# Editing a minibinder for a Euryarchaeota PIN domain protein

The target is a PIN domain-containing protein from Euryarchaeota.

Target sequence: MKIVLDTNVLHDKEFLKWLKKSPHEPILSAVAYIEYLYHHAKKRGSYEEGKAYVDAFLNVLGIRVYPFDDECAKIVVKNALGRWDFSKNARDYMIGALAVKLNAPLITNNKKDFEWYSKVYTPNEFMKLMKDR

Starting binder sequence: MNERMLQVAKELKKLSKEEQDKAFDRVDKELGLDVEASFLIEQFFKAVMEGKKKIEEVVDSLKNFGGLSESILNRIYDILTS

All structures and effects described here are computed predictions, and none comes from an experiment.

## Trial 1: L40M

If you make L40M in this binder, predicted binding to the target goes up. The original leucine, in the binder's third helix, rests against target V60, whereas methionine reaches target Y53, A56 and F57. Its longer, more flexible side chain probably fits this hydrophobic patch better. The variant becomes the incumbent, the best design so far and the base for further edits.

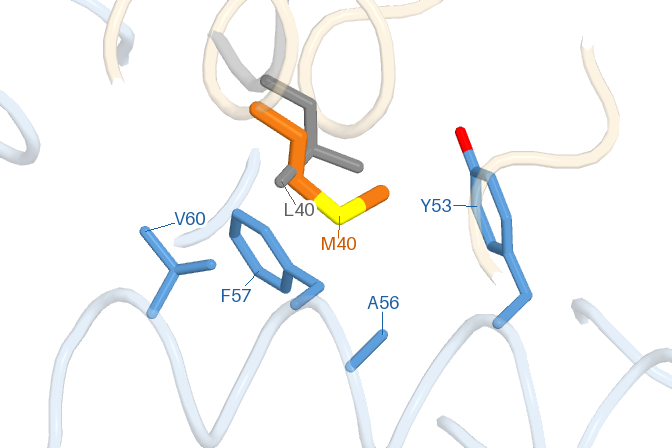
L40M, with the old side chain in gray, the new one in orange, and target Y53, A56, F57 and V60 in blue. Throughout, dashed lines are the polar contacts of just the one model drawn; a bond that most other predictions lack is treated as absent in the text.

## Trial 2: F65D

Status of F65D: predicted affinity improves over the incumbent. In the binder's fourth helix, both phenylalanine and aspartate lie against target A56, so the contacts do not explain the gain. A large aromatic ring is apparently unnecessary here, and F65D is carried forward.

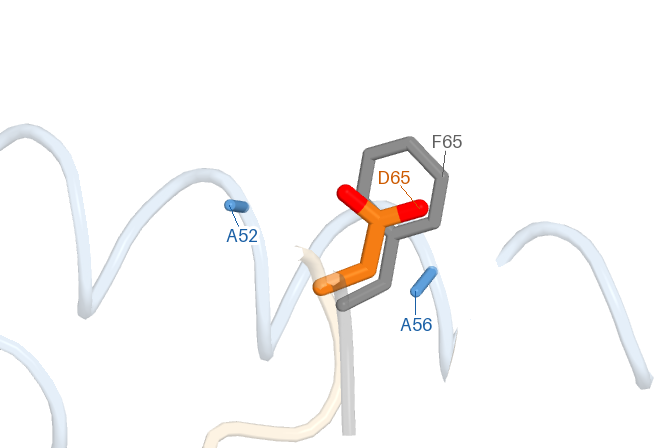
F65D beside target A52 and A56.

## Trial 3: S38D

The S38D variant, set against the incumbent, is a weaker predicted binder. In the third helix, serine's hydrogen bond to target K13 becomes a salt bridge, and binder D34 gains another with target R44. Both look favorable, leaving the decline unexplained. Serine stays.

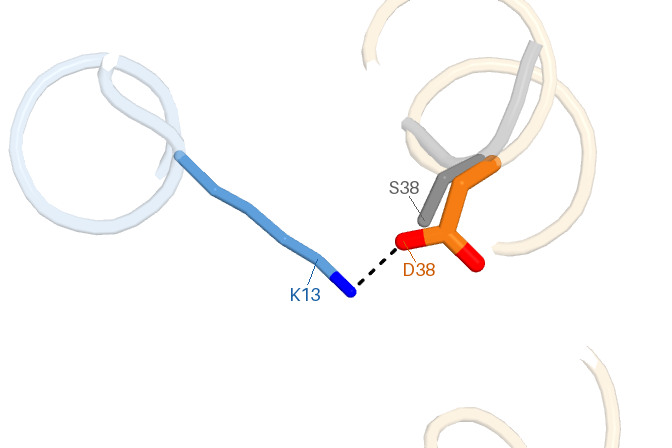
S38D next to target K13.

## Trial 4: A37E

The A37E form of the binder is modelled to grip the target far less tightly. This third-helix position keeps its backbone hydrogen bond to target Y53, and glutamate adds a side-chain contact with that tyrosine. Fitting a longer, charged group so close to the ring may cost more than the contact repays. The edit is dropped.

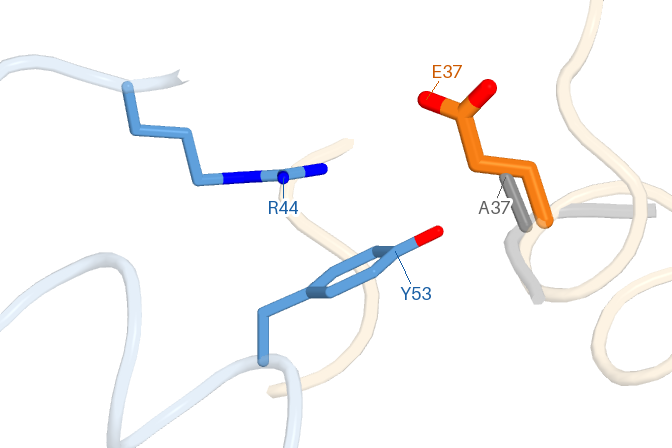
A37E with target R44 and Y53.

## Trial 5: E42I

Model output for E42I: impaired binding to the target. The third-helix glutamate forms salt bridges with target K13 and K17, while isoleucine finds no lasting partner. Binder S38 also loses its hydrogen bond, and binder F39 leaves target V60. A new bridge from binder D25 to target K17 apparently cannot compensate, so E42 is retained.

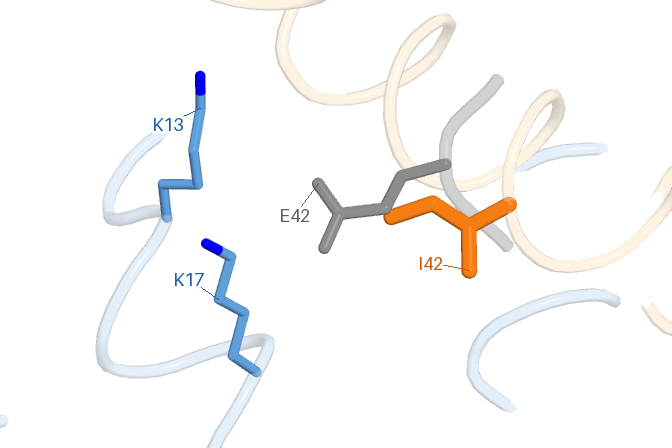
E42I near target K13 and K17.

## Trial 6: A37I+M40V

Relative to the incumbent, A37I+M40V makes the predicted interaction far weaker. Beforehand, binder A37 and M40 both engage target Y53, with M40 also touching A56 and F57. Afterward, the binder cannot be placed reliably, so its contacts are unknown. Both new residues branch near the backbone, which helices tend to disfavor, but neither can be blamed alone. Both are discarded.

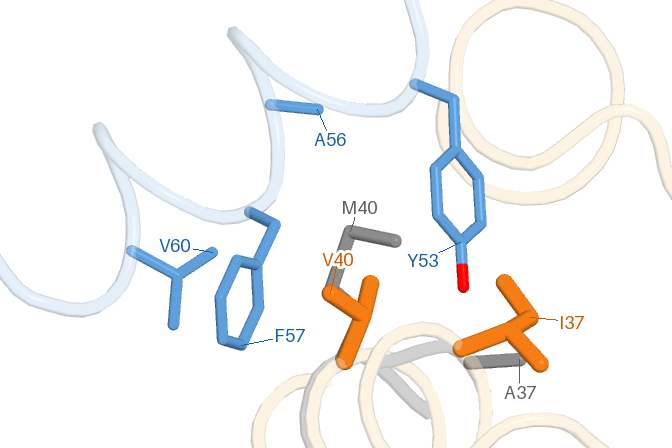
A37I+M40V with target Y53, A56, F57 and V60.

## Trial 7: E36F

If you make E36F, computed binding goes down sharply. Binder E36, in the third helix, hydrogen-bonds to target Y36 and H40 while nestling among target Y36, Y53 and F57. The variant gives no trustworthy bound structure. Phenylalanine might seem suited to these aromatic neighbors, but it is bulkier and cannot supply the hydrogen bonds, and either could explain the loss. Glutamate stays.

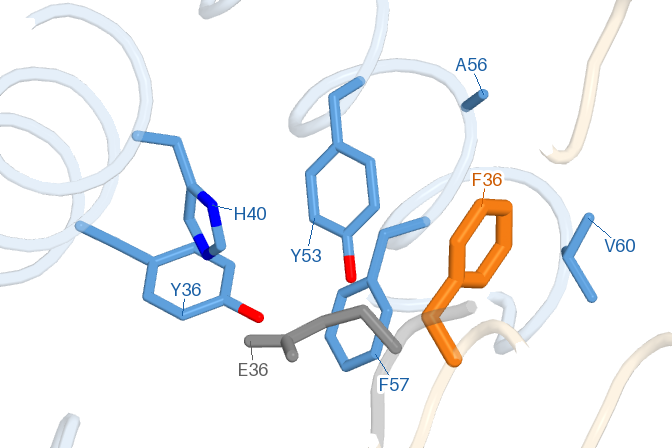
E36F among target Y36, H40, Y53, A56, F57 and V60.

## Trial 8: K17E+D34E

Status of K17E+D34E: modelled affinity improves over the incumbent. Binder K17, in the second helix, has no stable partner, whereas E17 pairs with target K21. In the loop before the third helix, E34 keeps aspartate's salt bridge to target K43 and hydrogen bond to Y53, and also reaches R44.

Both edits plausibly complement the target's positive charges, though their contributions cannot be separated. The pair joins the incumbent.

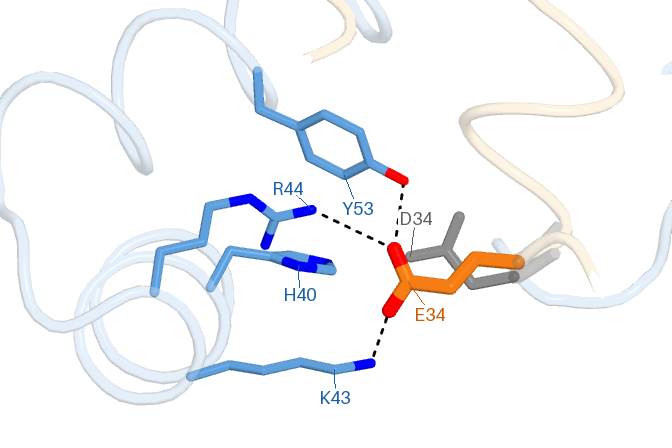
D34E with target H40, K43, R44 and Y53.

## Trial 9: G66Y

Set against the incumbent, the G66Y variant is expected to be a weaker binder. The fourth-helix glycine only grazes target Y53. Tyrosine leans on target Y53 and A56 and hydrogen-bonds to the backbone of F57, but binder A37 loses its hydrogen bond to Y53 and binder M40 loses contact with that residue. The large ring may be displacing useful interactions, and it is not kept.

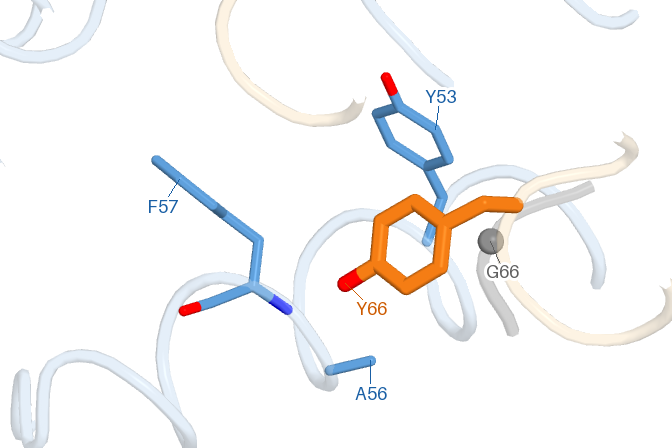
G66Y beside target Y53, A56 and F57.

## Trial 10: G66L

The G66L form is predicted to grip the target more tightly. Leucine turns glycine's glancing touch into packing against target Y53, and binder E34 now settles against that ring too. Unlike tyrosine, it preserves the Y53 contacts of binder A37 and M40, suggesting that it fills the space without crowding. This variant is the new incumbent.

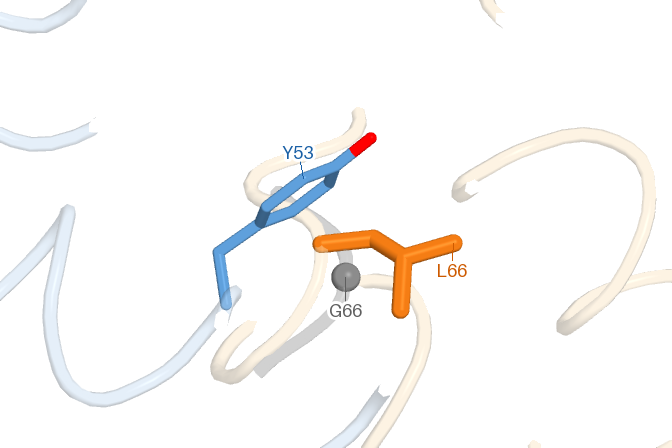
G66L next to target Y53.

## Trial 11: L66Q

Model output for L66Q: severely impaired binding. Glutamine still meets target Y53, but binder F39, M40 and F44 lose contact with target K20, Y53 and V60, respectively. A polar amide seems a poor substitute for leucine's hydrocarbon surface, despite their similar size. Leucine remains.

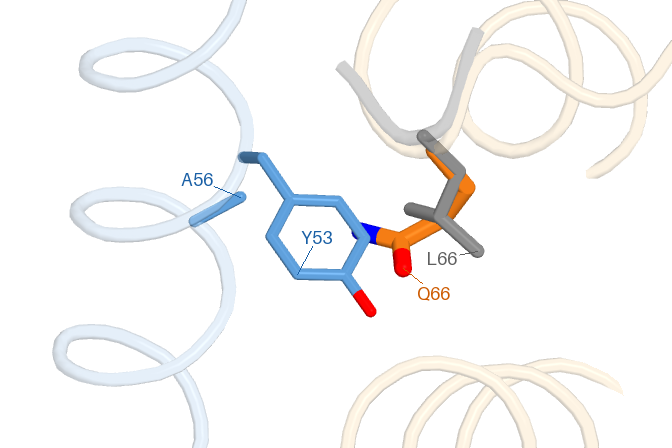
L66Q with target Y53 and A56.

## Trial 12: S38F+F44T

Relative to the incumbent, S38F+F44T makes the computed interaction much weaker. Binder position 38 trades its hydrogen bond to target K13 for contact with target K17. Farther along the third helix, threonine gives up phenylalanine's hold on target V60, which binder F39 also loses. Either edit could be responsible, and neither is kept.

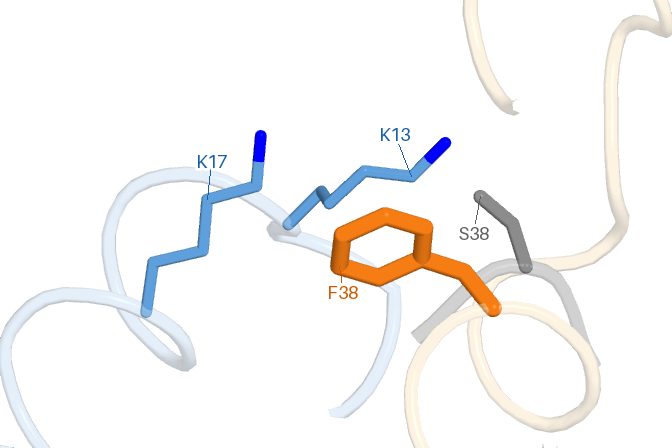
S38F near target K13 and K17.

## Trial 13: M40G

If you make M40G, predicted binding falls steeply. In the incumbent, methionine spans target Y53, A56, F57 and V60, while glycine maintains none of these contacts. Removing the side chain probably leaves a gap over the hydrophobic patch and may loosen the helix as well. Methionine stays.

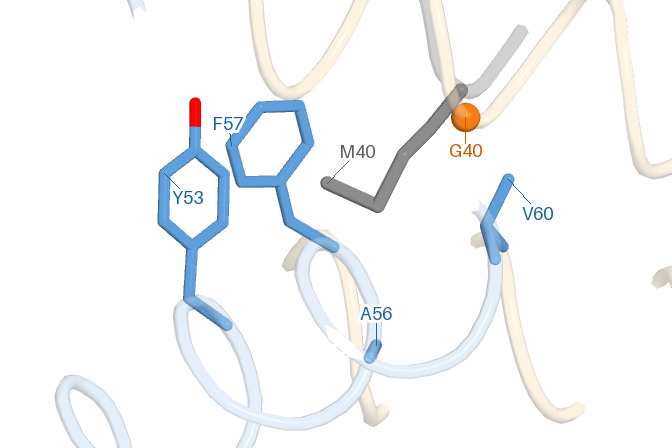
M40G with target Y53, A56, F57 and V60.

## Trial 14: M40W+D65L

Status of M40W+D65L: predicted affinity is greatly diminished versus the incumbent. Tryptophan covers target A56, F57 and V60 but misses Y53, which methionine reaches. Leucine only brushes target Y53 and A56, where aspartate sits against A56. Binder A37 and F39 also lose some packing, perhaps because of tryptophan's bulk, although this trial does not isolate it. The incumbent stands.

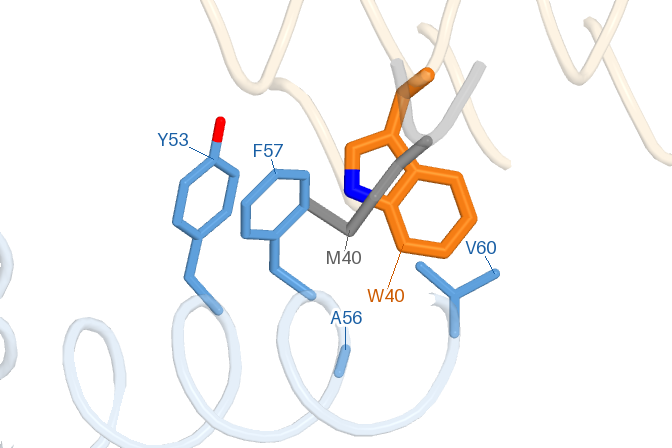
M40W beside target Y53, A56, F57 and V60.

## Trial 15: D28N

The D28N variant, set against the incumbent, is a roughly equivalent predicted binder. The second-helix aspartate forms a salt bridge with target K13, which neutral asparagine hardly reaches. That bridge appears dispensable, possibly because binder S38 and E42 already engage the same lysine. With no gain, D28 stays.

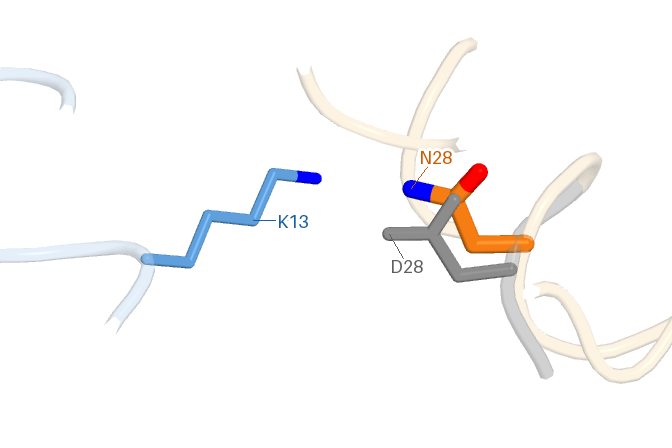
D28N next to target K13.

## Trial 16: E36W

The E36W form is modelled to grip the target far less tightly. In the incumbent, glutamate hydrogen-bonds to target H11, Y36 and H40. With tryptophan, the complex is too uncertain to assign contacts. As with phenylalanine, a bulky ring probably cannot replace that polar network, and the edit is dropped.

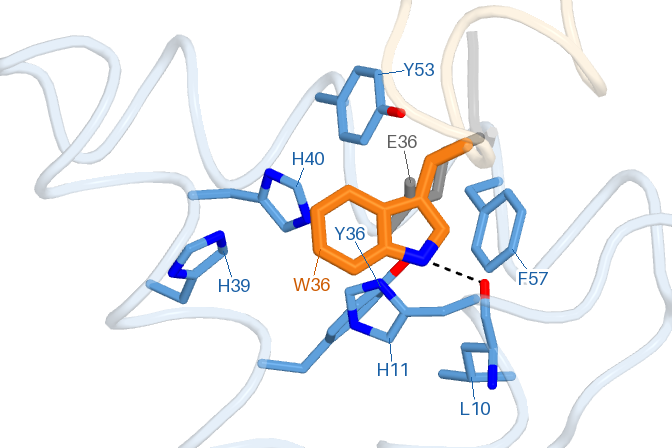
E36W among target L10, H11, Y36, H39, H40, Y53 and F57.

## Trial 17: A37H

Model output for A37H: impaired binding to the target. Histidine preserves alanine's backbone hydrogen bond and packing with target Y53, and adds a hydrogen bond to it. However, binder E34 and L66 stop packing against that ring, and binder F39 leaves target K20. Together with A37E, this suggests there is little room for a larger residue. Alanine is retained.

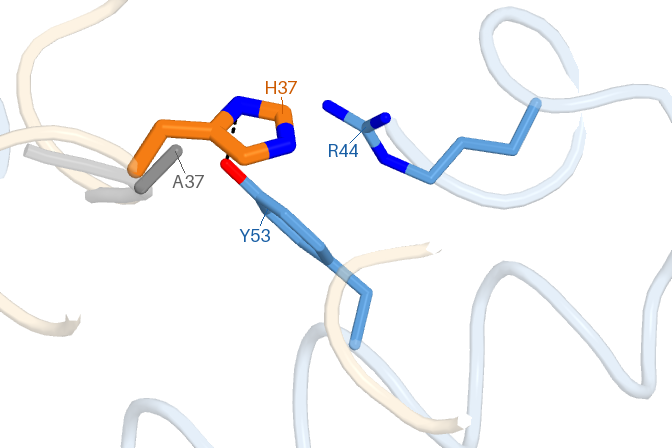
A37H with target R44 and Y53.

## The best design

The best design overall comes from trial 10 and carries K17E+D34E+L40M+F65D+G66L. Its predicted binding is far better than the starting binder's, and its interface is modelled with confidence.

Final binder sequence: MNERMLQVAKELKKLSEEEQDKAFDRVDKELGLEVEASFMIEQFFKAVMEGKKKIEEVVDSLKNDLGLSESILNRIYDILTS

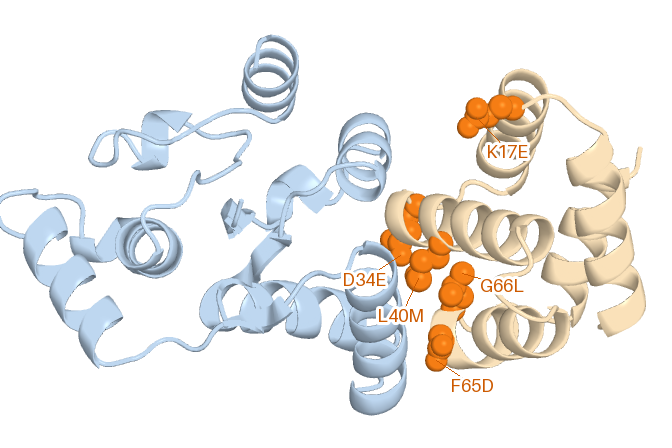
The whole final complex, with the target in pale blue, the binder in pale orange and side chains that differ from the start as orange spheres.

## What this target wants from a binder

The predictions favor well-fitted hydrophobic side chains over target Y53, A56, F57 and V60. Methionine is the best residue tried at binder position 40, and leucine is best at 66, where glycine, tyrosine and glutamine all fare worse. Binder V35, F39 and F44 add further packing, though none is edited alone. At binder position 65, aspartate is preferred to phenylalanine.

Near target Y53, the models favor a small alanine at binder position 37 and a glutamate at 36 that hydrogen-bonds to target H11, Y36 and H40. They also favor acidic partners for the target's basic residues: binder E42 for target K13 and K17, and binder E34 for target K43 and R44. E34 is tested only alongside binder E17, whose salt bridge is absent from the final model. Not every charge pair helps, since binder position 38 does better with serine than aspartate, and the charge at 28 appears optional.

The predictions argue against aromatic rings at binder position 36, larger residues at 37, removing the side chain at 40 and trading the acid at 42 for a hydrophobic group. Be wary, too, of any edit that gains contacts of its own while pulling its neighbors away from target Y53.